Q: How can a small binder cover exposed aromatic rings while also satisfying nearby charges and backbone groups? That is the problem at this site on the ATP-dependent Clp protease adaptor ClpS from Ancylomarina.

Target: MKDPEHVLCLHNDNIHSFDYVVETLMEVCGHTSDQAEQCAYLTHYKGKSEVKVGRLSDLSVLQKQLENRGLTISVETNKTAY

Starting minibinder: LNLPRTKKKFVRFFRQNLRILRALSRDSPALREAIRMAESLLRKAEALASDDEPVDAVPDEDVVNFLDAREEVLRQ

Predicted complex (target, then binder):
Amino acid sequence: MKDPEHVLCLHNDNIHSFDYVVETLMEVCGHTSDQAEQCAYLTHYKGKSEVKVGRLSDLSVLQKQLENRGLTISVETNKTAY
Amino acid sequence: LNLPRTKKKFVRFFRQNLRILRALSRDSPALREAIRMAESLLRKAEALASDDEPVDAVPDEDVVNFLDAREEVLRQ
């Protein structure tokens, strides 16, 4: 039985700078600067961005690392309309 | 987030999005519209006289509309 895919989501806040989020995503998630900037723009303008898709166990590690850096994170099932 | 609204950041952002959209092999009305929106916003950002906040040239609403169009293209 395969684990269902999950999505690591970054949520907007009024505390952190754009550059801090970019640098943190590059360090923790391995994003290129361009990928991290896309996520930060989406988070700012849309309130939330989907940073990474994967297995819950993998994303939970990243969630804890990002939360330790002060970011607001959720891990959600990768839902599709049925 | 505390977003720096500078000419350099907006120009880089829209150029990167154009690279992403133009690299898609799929041709669709949604893709063409997303490209037109990014090209328009890039021109507005490039026309800025300074790195100060661009109030009228790159409105937040236009950025949100572009991001919605981009999401539609990438969802497909």

A: All structures and outcomes here are computed, and none is measured. The binder's opening loop sets L1 against target H16, V21, A40 and H44. Its first helix faces target D19, E37 and Y41, and its third lies along target Y45.

Q: Taking that as the parent sequence, what do the binder swaps Q16Y and D60M do?

A: This candidate is inferior by the score. In the parent, first-helix Q16 rests on target D34 and third-helix D60 on target Y45. No reliable arrangement is predicted with the greasier replacements, so the cause is unclear.

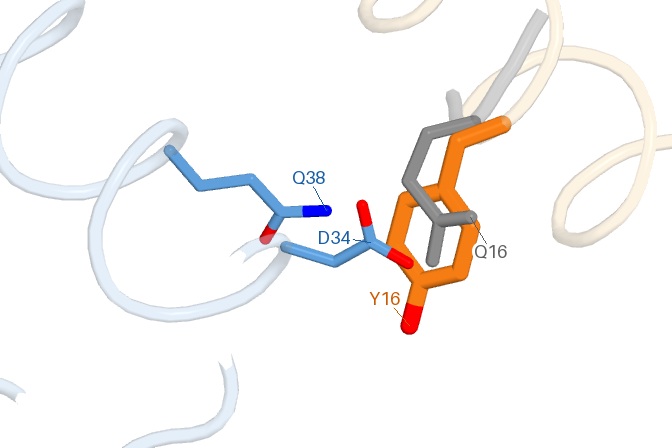
Q16Y near target D34 and Q38, with the old side chain gray, the new one orange and target residues blue. In every panel, a dashed line is a polar contact in that particular model; some don't hold up in repeat predictions, and the text doesn't count them.

Q: What about L1H with E71L?

A: The score rates it inferior. L1 combines nonpolar packing with backbone hydrogen bonds to target N12, D13 and H44, while third-helix E71 only grazes target K46. Histidine may suit leucine's niche poorly, but there is no dependable model to check.

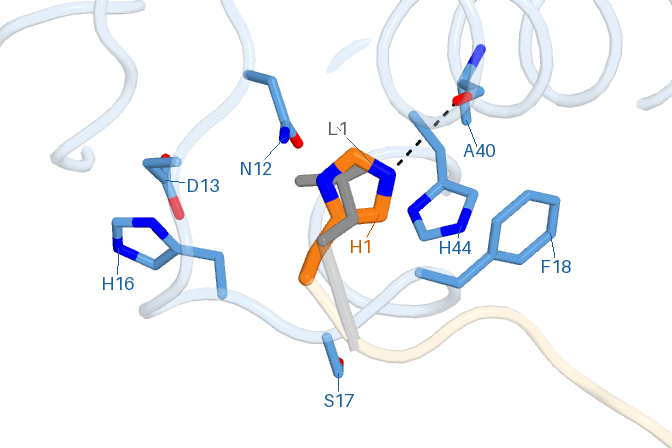
L1H near target N12, D13 and H44.

Q: And L1S with L3M?

A: It is inferior too, and its placement is uncertain. Binder L3 normally sits among target F18, Y41, H44 and Y45. Methionine stays nonpolar, so serine's lack of bulk seems the likelier problem.

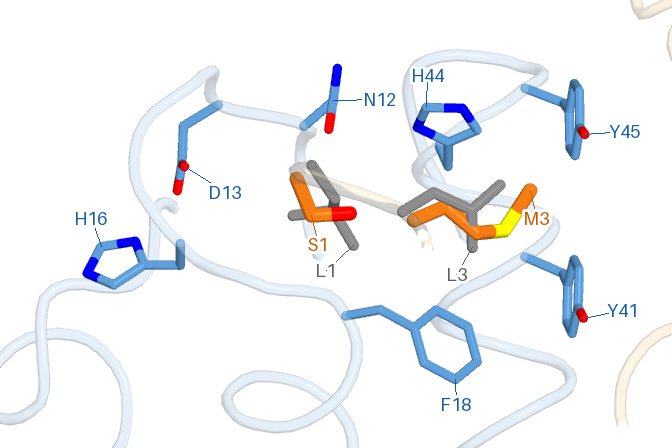
L1S and L3M near target F18, Y41 and H44.

Q: How do L1P, L3M and I20L fare?

A: They come out about level, so the parent sequence stays. Proline lies against target F18, V21, T43 and H44 but loses the bonds to N12 and D13. Binder M3 leaves target Y45, and position 20 makes no lasting contact. A new bond from binder N2 to the backbone of target N14 may compensate.

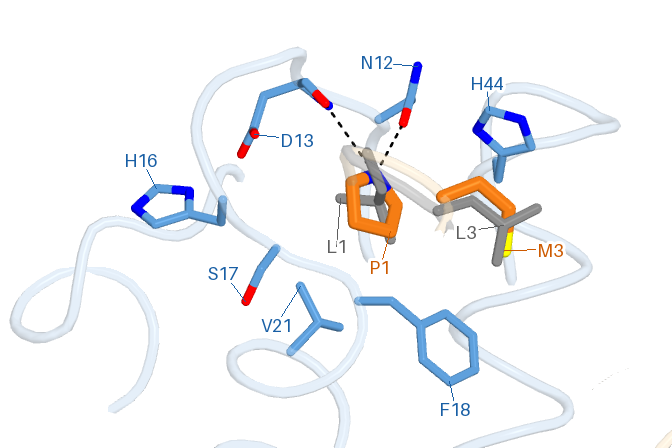
L1P and L3M near target F18, V21 and H44.

Q: What does L67N do alone?

A: It is far inferior by the score. This third-helix leucine lies against target L42, Y45 and K46. Polar asparagine probably cannot replace that greasy surface, though its own contacts cannot be modelled reliably.

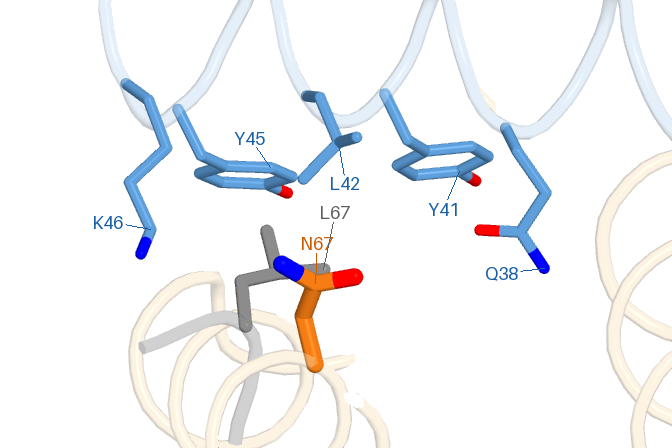
L67N near target L42, Y45 and K46.

Q: And V63M with R70Y, in the same helix?

A: This pair is superior and joins the parent sequence. The longer M63 keeps target Y45 and reaches Y41. Binder Y70 settles on target Q38, which arginine only brushed, and binder E71 meets target L42. The added packing seems to outweigh contacts lost at binder K9 and F10, though neither swap earns the credit alone.

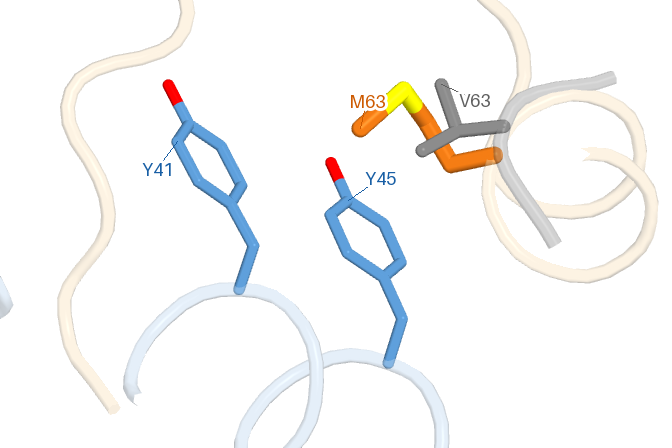
V63M near target Y41 and Y45.

Q: What happens with R5K and Q16N?

A: The result is superior by the score, and both are kept. In the opening loop, lysine gives up arginine's hydrogen bond to target Y45. Binder N16 bonds to target D34's side chain, where glutamine bonded to its backbone, so the shorter amide may fit better.

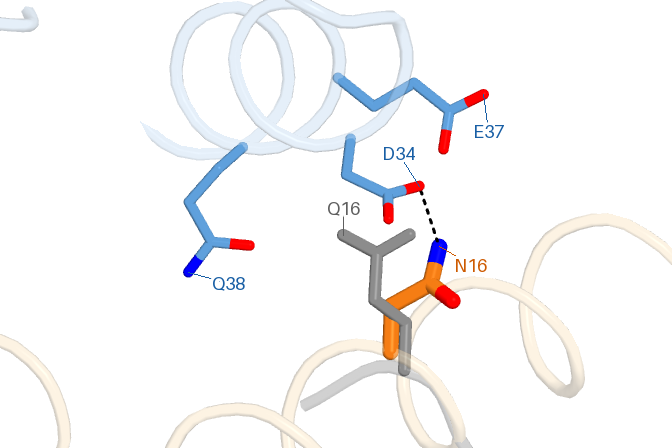
Q16N near target D34, E37 and Q38.

Q: How about R12Y in the first helix?

A: That swap is inferior. Arginine forms salt bridges with target D34 and E37 and a hydrogen bond to S33, whereas tyrosine merely leans on E37. This acidic patch apparently prefers a positive charge.

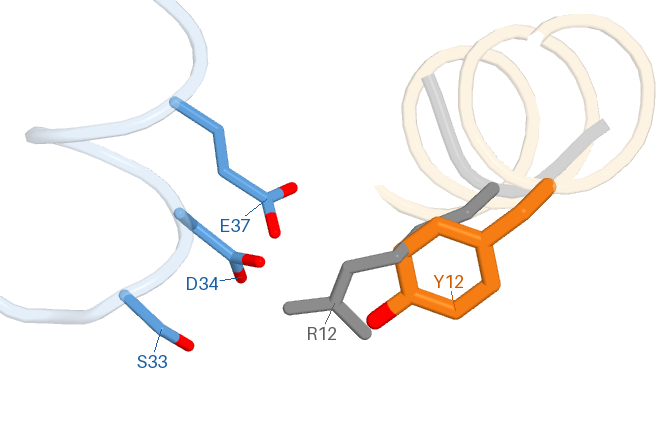
R12Y near target S33, D34 and E37.

Q: What of L3M, F10Y and A49P together?

A: By the score they are superior, and all carry forward. Methionine touches the same target rings as leucine, position 10 still only skims target Y45, and loop position 49 has no stable partner on the target. The contacts do not explain the gain.

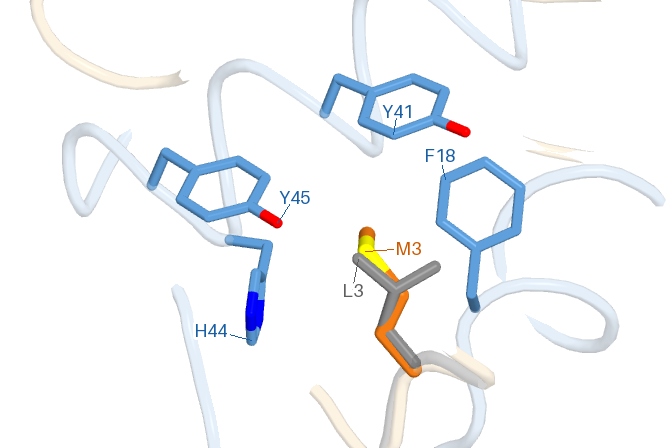
L3M near target F18, Y41, H44 and Y45.

Q: And K9Y in the first helix?

A: This candidate is superior and becomes the parent sequence. Tyrosine trades lysine's salt bridge with target D19 for a hydrogen bond, and lays its ring against target F18 and D19. Binder P4 also meets that phenylalanine. Covering a ring while keeping a polar link plausibly accounts for the gain.

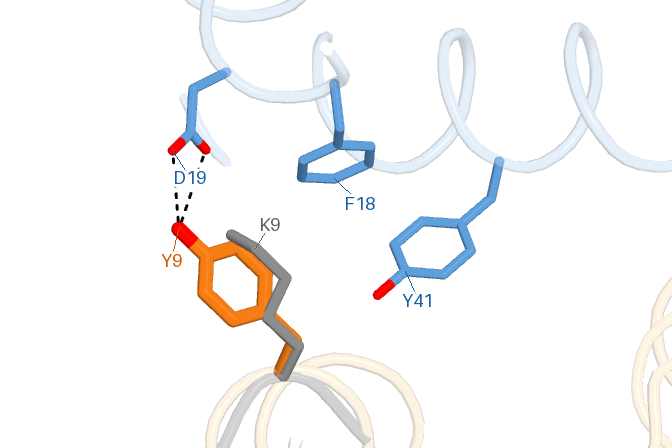
K9Y near target F18, D19 and Y41.

Q: What do V64W and L74W do in the third helix?

A: They are inferior by a wide margin. W64 keeps valine's contact with target Y45 and adds a bond to its backbone, while position 74 stays off the interface. The bulk may be awkward, but the contacts reveal no clear cause.

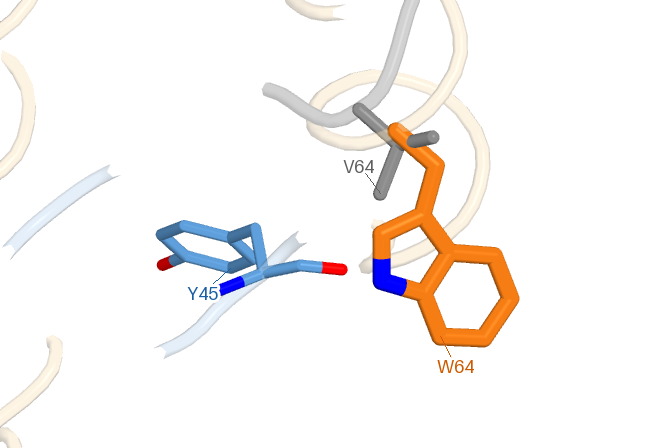
V64W near target Y45.

Q: Suppose Y9K, N16Q and Y70R restore those starting residues?

A: The score puts that candidate far inferior. K9 regains its salt bridge with target D19, but Q16 lacks the hydrogen bond to target D34, and R70 hardly reaches target Q38. Binder L67 and E71 lose target Y41 and L42, respectively. This supports the parent's three residues as a group.

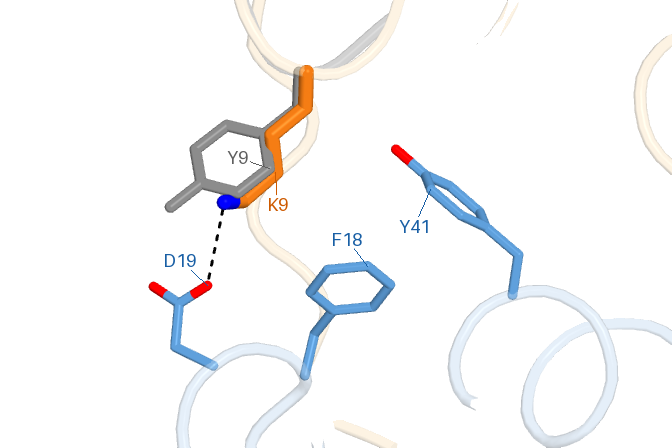
Y9K near target F18, D19 and Y41.

Q: How does L1I with V58I compare?

A: It is roughly tied, and neither swap is kept. Isoleucine preserves leucine's backbone bonds and packing, adding target F18 and T43, while loop position 58 remains away from the interface. Either branched side chain appears to fit at position 1.

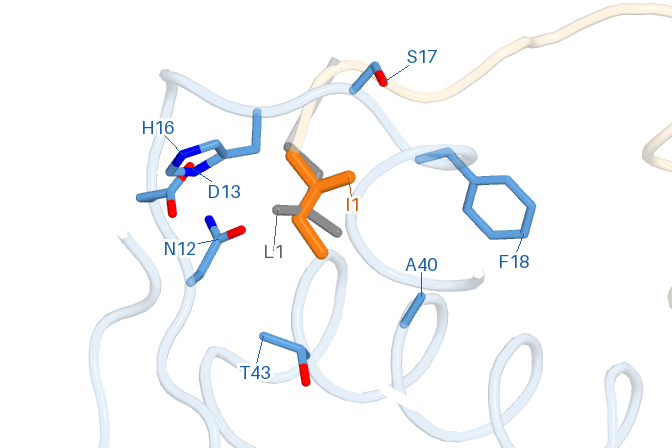
L1I near target F18, A40 and T43.

Q: And L1I with K8A?

A: This pairing is far inferior. First-helix position 8 has no lasting target contact either way, yet binder I1 stops packing against target H44, which binder K5 now engages. Binder Y9 loses target F18 and its bond to D19, and binder M63 loses target Y41. Since L1I is tolerated in the previous candidate, K8A may be unsettling the interface indirectly.

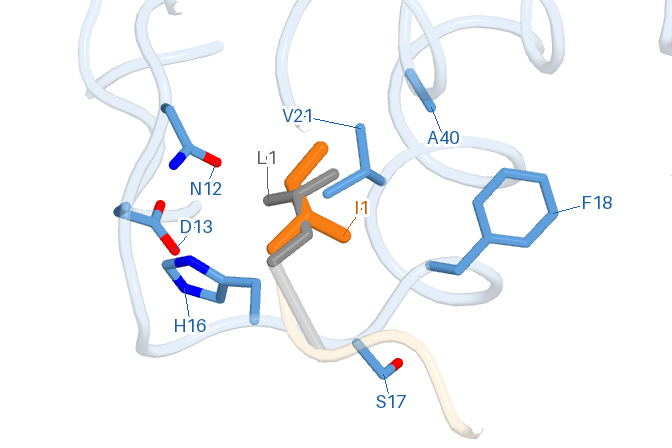
L1I near target F18, V21 and A40.

Q: What about N2K and Y70Q?

A: They prove far inferior by the score. K2 keeps the loop's backbone bonds to target H16 and F18 and adds packing along target I15 to S17. Q70 hydrogen-bonds to target Q38 instead of covering it, and binder L67 and E71 again lose target Y41 and L42. Those losses accompany both replacements of Y70, suggesting that its ring steadies the third helix.

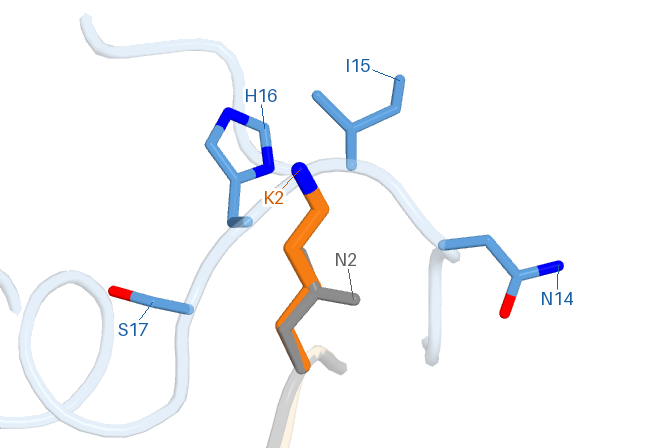
N2K near target I15, H16 and S17.

Q: And V64I by itself?

A: The score is essentially unchanged, so valine stays. Both side chains rest on target Y45, and the extra carbon finds no new partner.

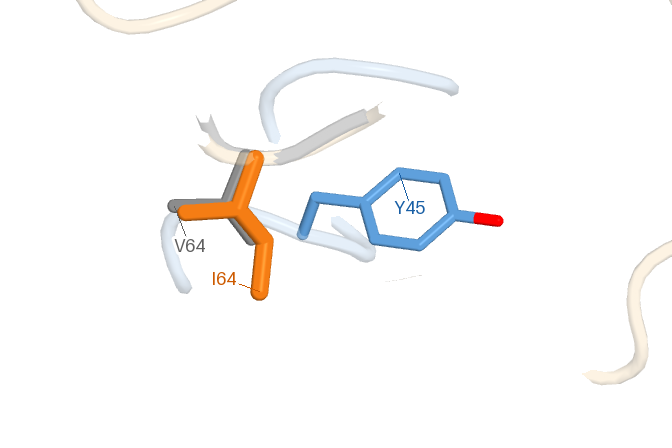
V64I near target Y45.

Q: What comes of L1Y, R12H and D60S?

A: The candidate is far inferior. Y1 keeps its backbone bonds and reaches target L10 and H11, but no longer packs against target A40 and H44. Binder H12 replaces the salt bridge to target E37 with a hydrogen bond, and S60 scarcely meets target Y45. Binder P4 and Y9 also leave target F18, so several losses may contribute.

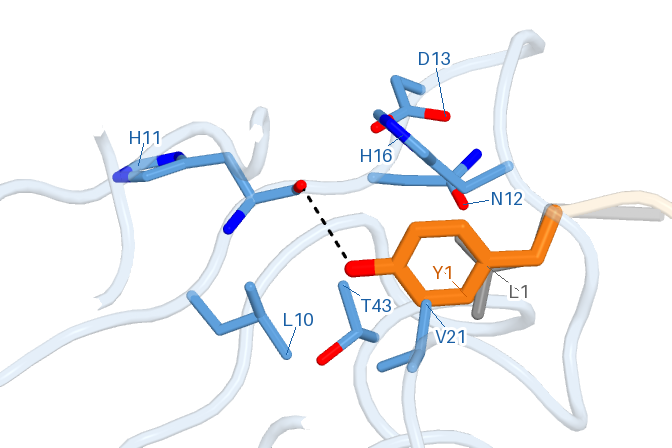
L1Y near target L10, H11, V21 and T43.

Q: And R12E, E71D and L74F?

A: These are also far inferior, with no trustworthy bound structure. In the parent, R12 pairs with target E37, E71 pairs with target K46, and L74 is off the interface. Glutamate at 12 may repel the acidic patch, and aspartate at 71 may fall short of its partner.

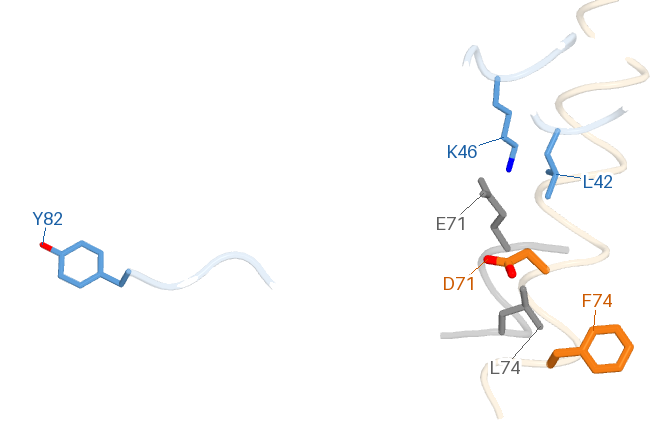
E71D and L74F near target L42, K46 and Y82.

Q: Which design is best overall?

A: The one carrying L3M, R5K, K9Y, F10Y, Q16N, A49P, V63M and R70Y. It is far superior to the start by the score, and its interface is predicted with confidence.

Final sequence: LNMPKTKKYYVRFFRNNLRILRALSRDSPALREAIRMAESLLRKAEALPSDDEPVDAVPDEDMVNFLDAYEEVLRQ

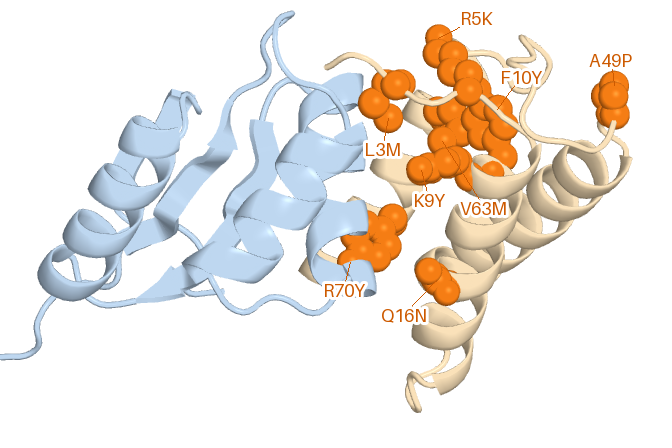
The final complex, with the target pale blue, the binder pale orange and side chains that differ from the start as orange spheres.

Q: So what does this target want from a binder?

A: The predictions favor leucine or isoleucine at binder position 1, backbone hydrogen bonds from positions 1 and 2, and a nonpolar side chain at 3 among target F18, Y41 and H44. In the first helix, they favor tyrosine at 9 for target F18 and D19, arginine at 12 for target E37, and probably asparagine at 16 for target D34.

In the third helix, they favor moderately sized nonpolar side chains at 63, 64 and 67 around target Y45, probably with tyrosine at 70 on target Q38, while acids at 68 and 71 pair with target K46. They argue against a polar residue at 67 and against losing the positive charge at 12. Less certainly, because these swaps come in combinations, they disfavor polar or aromatic residues at 1, alanine at 8, and large rings at 64 and 74.